# A nanobody against a Stenotrophomonas tetratricopeptide repeat protein

Target sequence: MDIRSAKLLLESGDLDGARKQLLEIVERDPSSERAWLLLVGLGFRTNDANLSLQALRQLEKIRPRDAFVVSGLVDCLIQLERYGEAKEVIRAFSDAAVPGTPAHDTVLQEHRRALQFINDRLEAAGKSSGSP

Starting nanobody (VHH): QLQLVESGGGLVQPGGSLRLSCEASGFTSDYSINYWYRQAPGKQRELVAFIGRFGFIDYADSVKGRFTISRDNAKNTVYLQMNSLRPEDTAIYYCVTRRKRGGDFTTYWGKGTPVTVSS

Folding the sequences together gives this model.
């Protein structure tokens, strides 16, 4: 099994077949950046945030502080309602960011939206119907 | 109910550019996942570009470096900037939105906008 075979399955719409092949590829070769990248996209395409998160955690080891990887981690963790972990990823990226680069500025703006969403969700969860 | 209206398609020469727009009506939240799909004659529908709820972006390998997805939350509009167009980019382009309401995602498809790249 190889990357080309998995990509053909993705193109043909056989998402389950592609998932199985990609998972076998990364089991044999956990350093396969291309296979992990395809798994990220597949997880988002199939609403499987745990799959995307697994792949993004592996990519984080290969590409530390990469804007693509960090942005994906935040999206996945919030979708999974793992808000504490999402906040930590946001804080760590903000601390390490090089101010004034367009890619970092864009990600930092989305992180502010993400923090607002988290805070709104936590505030709503602290309230219940009939509360005072 | 949520409706998606694509615009900006048309006929263009190879190497040209087009900007597709997808305006959403009937929803009030900008916390949606947005996609562009395309379907060429005789081919399966394929993912072109993706933008997550908080700005994560990914592309199909065939369009990386040429296409850019973006979103204007204030206008409830998603864009696809298509540069360096090739004949193989000829397809009907569909805007797709996926929203989580309660515990489940609901998927909404636009009607599509045709793009033809030919000399």
């Amino acid at each position: 099994m190889d990357i080309r075979s998995a990509k053909l399955l993705l193109e043909s719409g056989d998402l389950d077949g592609a998932r199985k092949q990609l998972l076998e590829i990364v089991e044999r070769d956990p350093s396969s950046e291309r296979a992990w990248l395809l798994l990220v996209g597949l997880g988002f395409r199939t609403n499987d945030a745990n799959l995307s998160l697994q792949a993004l955690r592996q990519l984080e080891k290969i590409r530390p502080r990469d804007a693509f990887v960090v942005s994906g981690l935040v999206d996945c963790l919030i979708q999974l309602e793992r808000y504490g972990e999402a906040k930590e990823v946001i804080r760590a990226f903000s601390d390490a960011a090089v101010p004034g680069t367009p890619a970092h500025d864009t990600v930092l703006q989305e992180h502010r939206r993400a923090l607002q969403f988290i805070n709104d969700r936590l505030e709503a969860a602290g309230k219940s119907s009939g509360s005072p | 109910q949520l409706q998606l209206v694509e615009s900006g398609g048309g006929l263009v020469q190879p190497g040209g550019s087009l900007r597709l727009s997808c305006e959403a009506s009937g929803f009030t939240s900008d916390y949606s996942i947005n996609y562009w799909y395309r379907q060429a004659p005789g081919k399966q529908r394929e993912l072109v570009a993706f933008i997550g709820r908080f700005g994560f972006i990914d592309y199909a390998d065939s369009v990386k470096g040429r296409f850019t997805i973006s979103r204007d939350n204030a206008k409830n509009t998603v864009y696809l900037q298509m540069n360096s167009l090739r004949p193989e980019d000829t397809a009907i382009y569909y805007c797709v939105t996926r929203r989580k309401r309660g515990g489940d995602f609901t998927t909404y498809w636009g009607k599509g906008t045709p793009v033809t790249v030919s000399s």

The site on this tetratricopeptide repeat protein is largely helical. At the outset, the binder's CDR2 lies across target Phe44 and Asp75, CDR1 meets target Arg113 and Phe117, and CDR3 reaches target Asn47 and Gln79. Residues are numbered sequentially along each chain, not by an antibody scheme.

All structures and binding outcomes here are computed predictions, not measurements. Each variant is built on the running best and compared with it.

## 1. Phe56Gln

Binder Phe56, in CDR2, rests against target Val40, Phe44, Phe68, Ser71, Gly72 and Asp75. With glutamine there, the binder is predicted to bind far worse. No reliable pose emerges, probably because a polar amide cannot replace a ring on this largely nonpolar patch.

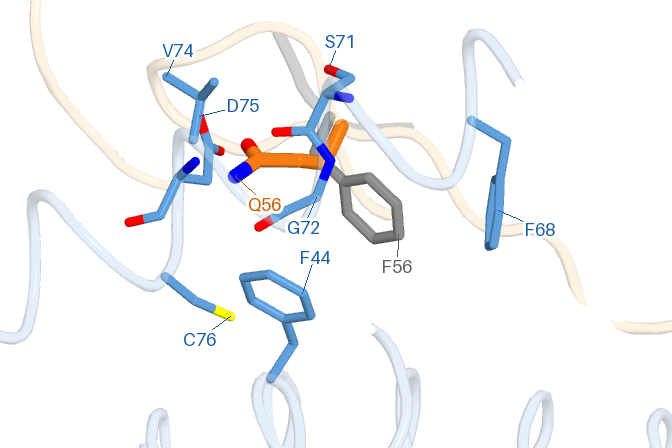
Phe56Gln overlaid on the earlier pose, with the old side chain gray, the new one orange and target residues, including Phe44, Phe68 and Asp75, blue. In every panel, a dashed line is a polar contact in that particular model; the discussion ignores those that don't recur across predictions.

## 2. Asp30Ser

Binder Asp30, in CDR1, forms a salt bridge with target Arg113. Serine brings a predicted gain in affinity and is carried forward. A backbone hydrogen bond to the same arginine replaces the bridge, suggesting that the ion pair does little to repay the cost of desolvating its charges.

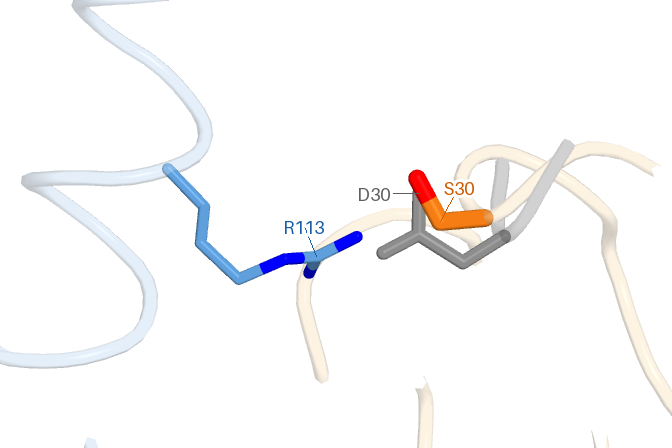
Asp30Ser beside target Arg113.

## 3. Tyr31Gly

Binder Tyr31, in CDR1, leans on target Phe117. In the glycine mutant, predicted binding is greatly diminished. The binder cannot be placed with confidence; glycine removes the side chain and may also leave the loop too flexible.

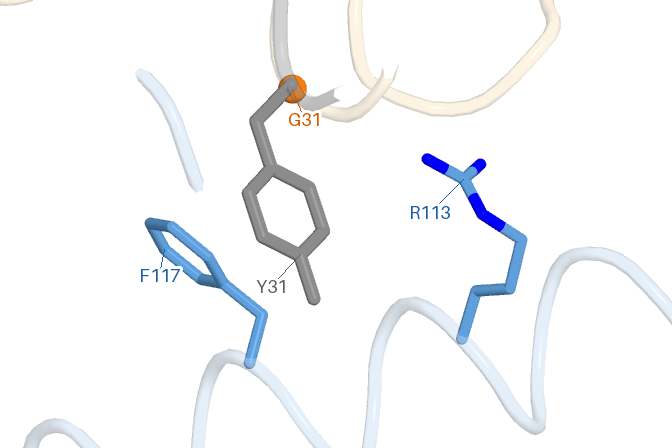
Tyr31Gly overlaid on the earlier pose, near target Arg113 and Phe117.

## 4. Gly103Lys

Binder Gly103, in CDR3, has no persistent target contact. Relative to the running best, modelled binding deteriorates sharply with lysine. The new residue also lacks a steady partner, so contacts do not explain the loss. The loop may need a backbone shape that glycine adopts more easily.

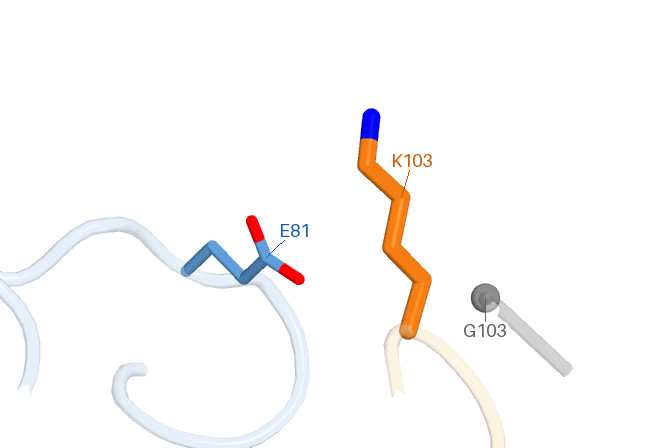
Gly103Lys with target Glu81.

## 5. Arg53Gln

Binder Arg53, in CDR2, makes backbone hydrogen bonds to target Asp75 and Arg113. Glutamine appears to improve binding in the prediction and joins Ser30 in the running best.

Both bonds persist. Binder Tyr31 leaves target Phe117 to lie against target Asp75 and Gln79, hydrogen-bonding to the aspartate, while binder Ser30 loses its bond to target Arg113. The gain may come from this CDR1 rearrangement once the bulky guanidinium group is gone.

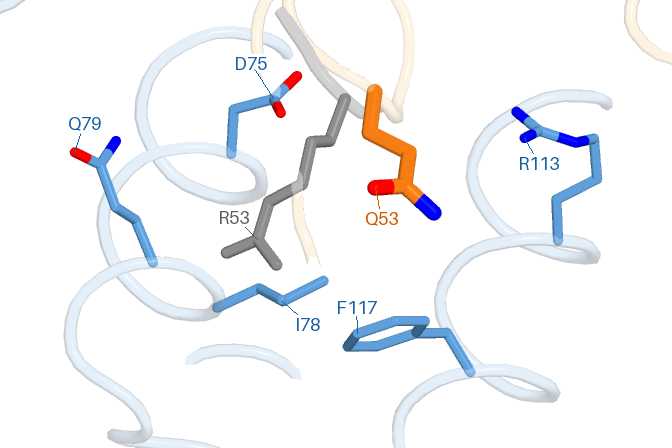
Arg53Gln among target Asp75, Gln79, Arg113 and Phe117.

## 6. Thr28Asp and Phe105Tyr

Binder Thr28, in CDR1, has no lasting contact, while Phe105, in CDR3, lies against target Asn47 and Gln79. The double mutant is computed to bind far more loosely than the running best. It yields no dependable pose, and the effects of the added charge and the added hydroxyl cannot be separated.

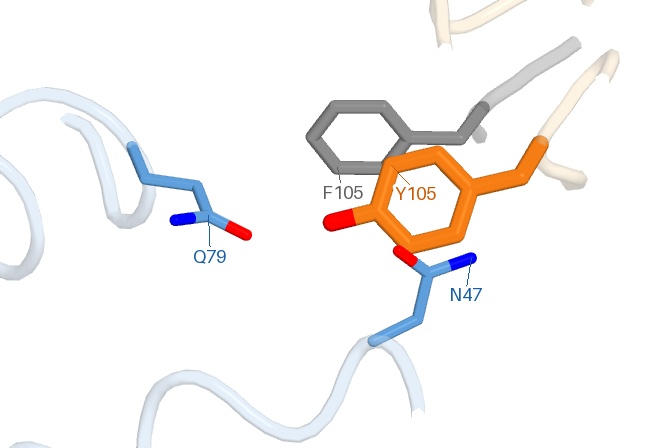
Phe105Tyr overlaid on the earlier pose, near target Asn47 and Gln79.

## 7. Ile33Asn

Binder Ile33, in CDR1, sits against target Phe44. If it becomes asparagine, binding is expected to be much weaker. The pose shifts, Asn33 only grazes target Gln79, and binder Tyr31 loses its contacts with target Asp75 and Gln79. Isoleucine's branched, nonpolar shape may help position the loop.

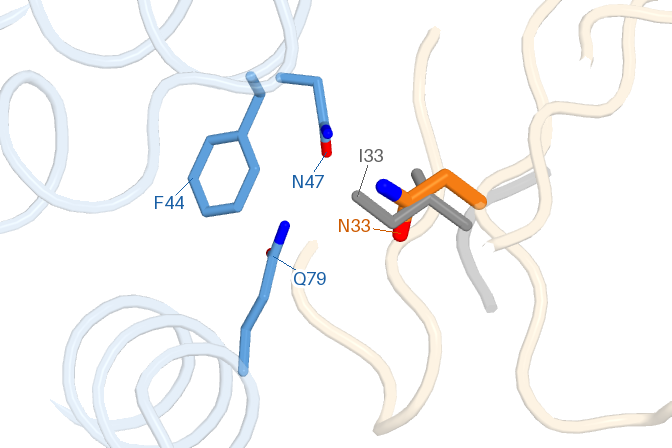
Ile33Asn with target Phe44, Asn47 and Gln79.

## 8. Phe56Arg

Binder Phe56 covers the patch around target Phe44 and Phe68, with backbone hydrogen bonds to target Ser71 and Asp75. The prediction for arginine is a large loss of affinity. In a different pose, Arg56 forms a salt bridge with target Asp75 and touches target Ile78 and Phe117. The ion pair apparently cannot make up for the lost aromatic packing.

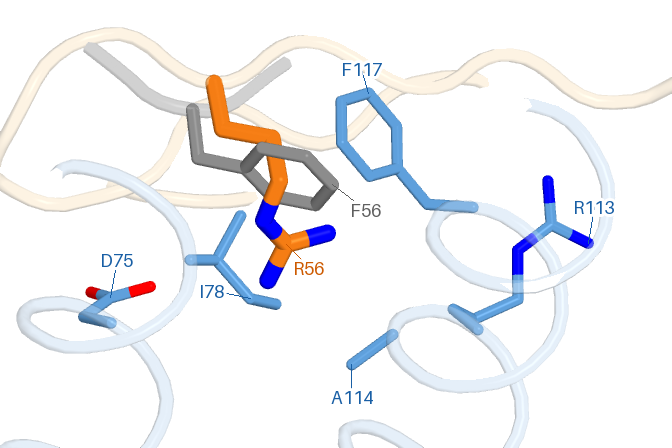
Phe56Arg near target Asp75, Ile78 and Phe117, with the old binder overlaid on the new pose.

## 9. Gly52Asp

Binder Gly52, in CDR2, makes only glancing contact with target Asp75. In the aspartate mutant, computed binding is severely diminished. No trustworthy pose is found, plausibly because two carboxylates would be forced together.

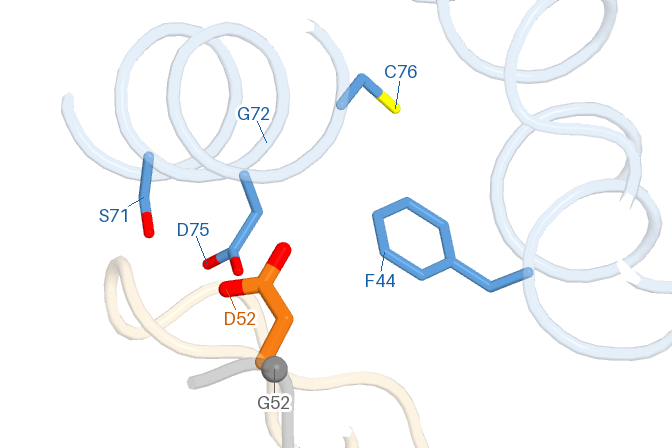
Gly52Asp overlaid on the earlier pose, near target Phe44, Gly72 and Asp75.

## 10. Gly52Met and Asp58Phe

In CDR2, binder Gly52 and Asp58 just brush target Asp75 and Gly41, respectively. Relative to the running best, predicted binding improves, and both mutations are carried forward.

Met52 packs against target Phe44 and Asp75, and Phe58 covers target Gly41, where the absence of a side chain leaves room for a ring. Binder Tyr31 trades packing against target Asp75 for a hydrogen bond to its backbone, and framework Gln44 reaches target Ser12. Added nonpolar contact probably helps, although neither mutation can be credited alone.

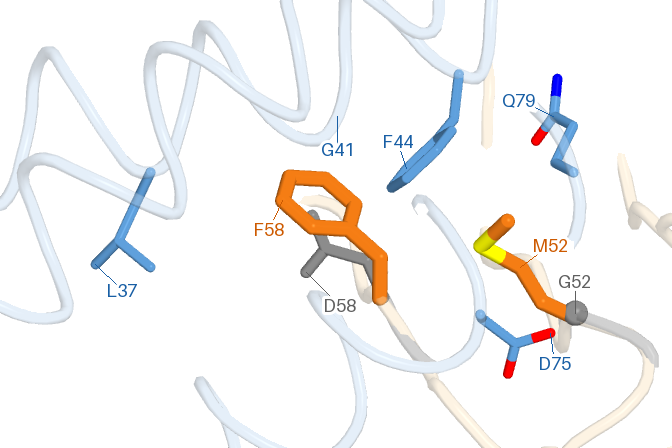
Gly52Met and Asp58Phe with target Leu37, Gly41, Phe44 and Asp75.

## 11. Met52Tyr and Phe56Gln

Binder Met52 and Phe56 both touch target Phe44 and Asp75, with Phe56 also covering the patch around target Phe68. Together, the mutations appear to impair modelled binding severely. The pose is uncertain. Phe56Gln did similar harm alone in variant 1 and may suffice here, leaving the effect of Tyr52 unknown.

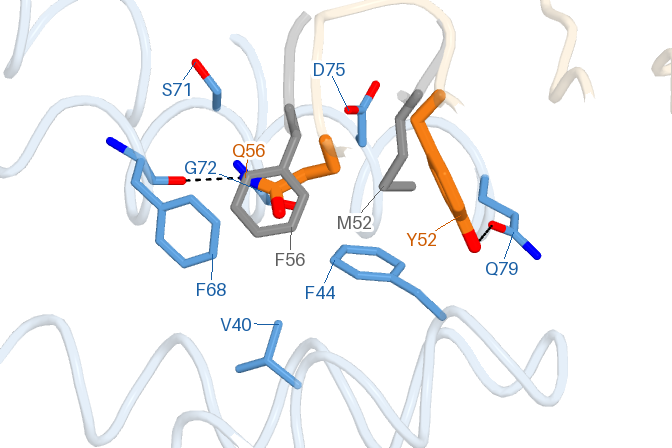
Met52Tyr and Phe56Gln with target Val40, Phe44, Phe68 and Asp75.

## 12. Ser29Ile and Tyr31Lys

In CDR1, binder Ser29 makes a backbone hydrogen bond to target Arg121, while Tyr31 bonds to target Asp75 and touches target Ile78 and Gln79. The variant is predicted to be on par with the running best and is not kept. Neither new residue holds a steady contact. The old contacts therefore seem dispensable in this setting, unless the two mutations offset each other.

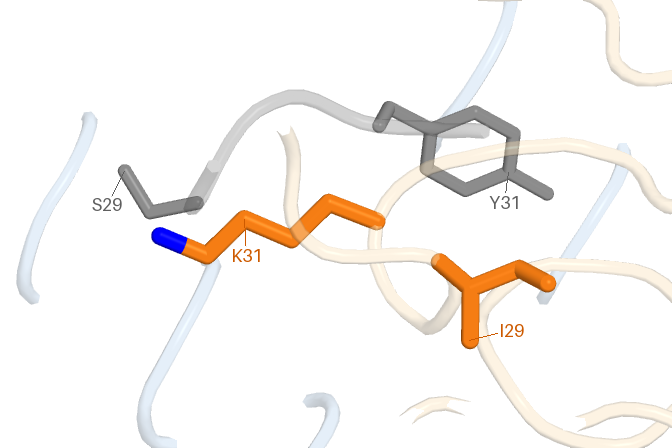
Ser29Ile and Tyr31Lys, with the old binder overlaid on the new pose.

## 13. Ile33Phe and Gly55Val

Binder Ile33 now lightly touches target Phe44 and Gln79, and Gly55, in CDR2, makes a backbone hydrogen bond to target Asp75. With both mutations, the binder is expected to bind far worse.

Phe33 rests on target Gln79, and Val55 keeps the backbone bond while meeting target Ser71 and Glu110. However, backbone bonds from binder Gln53 to target Asp75 and from binder Phe56 to target Ser71 disappear. The added bulk may unseat CDR2, though either mutation could be responsible.

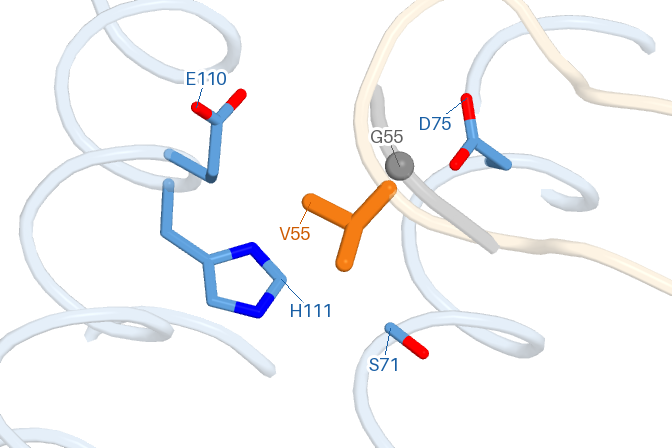
Gly55Val with target Ser71, Asp75, Glu110 and His111.

## 14. Phe56Tyr

Binder Phe56 still nestles among target Val40, Phe44, Phe68 and their neighbours. Tyrosine brings a predicted loss of affinity. It keeps the same packing partners and backbone bonds, although binder Gln44 loses touch with target Ser12. A likely cost is burying a hydroxyl in nonpolar surroundings.

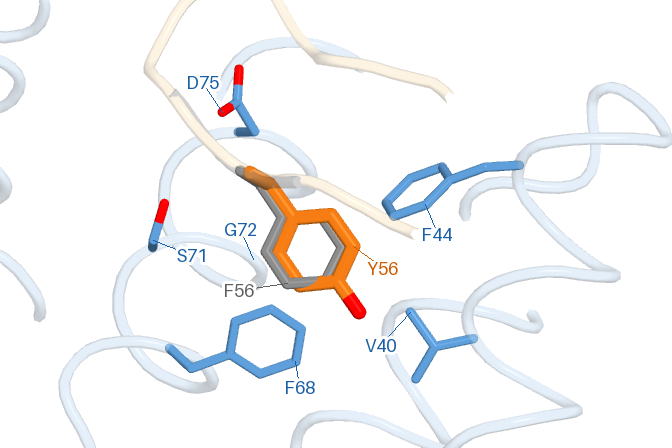
Phe56Tyr with target Val40, Phe44, Phe68 and Ser71.

## 15. Gln53Lys

Binder Gln53 makes a backbone hydrogen bond to target Asp75. In the lysine mutant, predicted binding is about the same, so glutamine stays. Lys53 keeps that bond, adds another to target Arg113 and touches target Phe117. Its positive charge lies near that arginine, and repulsion may cancel the benefit of the extra contacts.

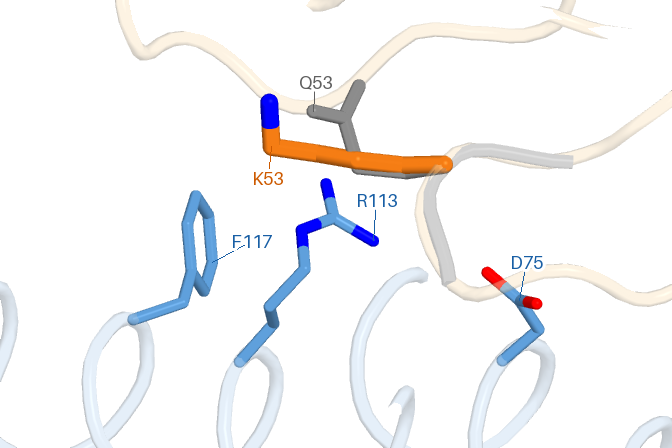
Gln53Lys with target Asp75, Arg113 and Phe117.

## 16. Ser29Phe

Binder Ser29 engages target Arg121 through a backbone hydrogen bond. Relative to the running best, computed binding deteriorates with phenylalanine. Phe29 finds no steady partner, and binder Tyr31 loses its bonds to target Asp75 and its contact with target Ile78. Variant 12 shed these without penalty, so contacts alone do not explain the result; the large ring may disturb the loop.

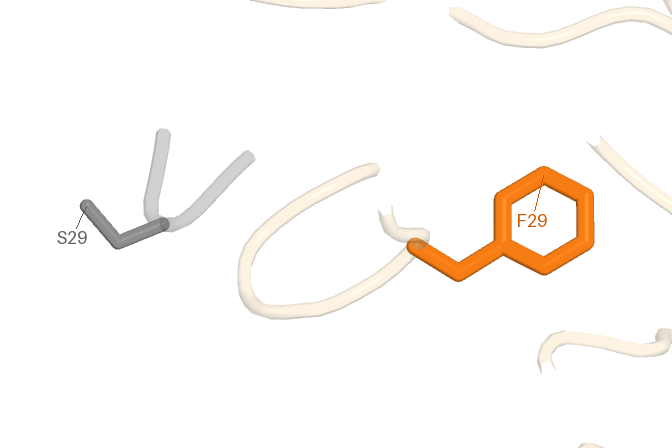
Ser29Phe, with the old binder overlaid on the new pose.

## What this target wants from a binder

The best design overall is variant 10, which carries Asp30Ser, Gly52Met, Arg53Gln and Asp58Phe. It is predicted to bind far better than the start, with a confidently modelled interface.

Final sequence: QLQLVESGGGLVQPGGSLRLSCEASGFTSSYSINYWYRQAPGKQRELVAFIMQFGFIFYADSVKGRFTISRDNAKNTVYLQMNSLRPEDTAIYYCVTRRKRGGDFTTYWGKGTPVTVSS

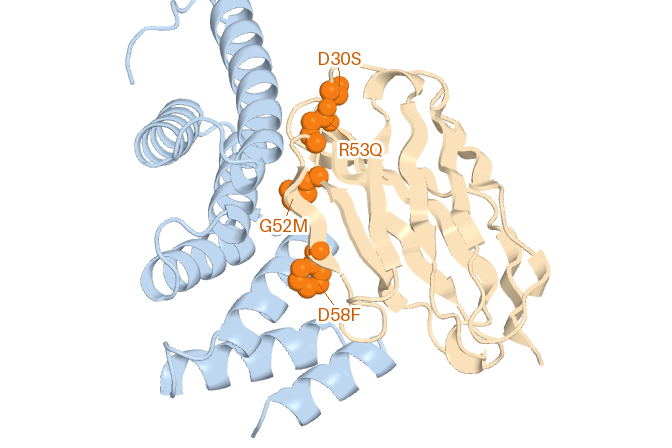
The final complex, with the target pale blue, the binder pale orange and side chains that differ from the start as orange spheres.

The predictions favor an interface centred on CDR2. Binder Phe56 covers the patch around target Phe44 and Phe68, where it outperforms glutamine, arginine and even tyrosine. Binder Phe54, never varied, lies against target Ile78, Ala114 and Phe117, while the backbone of binder residues 53 to 56 hydrogen-bonds to target Asp75. Around this core, the favored binder residues are the nonpolar pair Met52 and Phe58, serine at 30, and glutamine or lysine at 53.

The predictions argue against aspartate at binder position 52, glycine at 31, asparagine at 33, phenylalanine at 29 and lysine at 103, and against the pairs Phe33 with Val55 and Asp28 with Tyr105. Overall, they favor close nonpolar packing and an undisturbed CDR2 backbone over added salt bridges.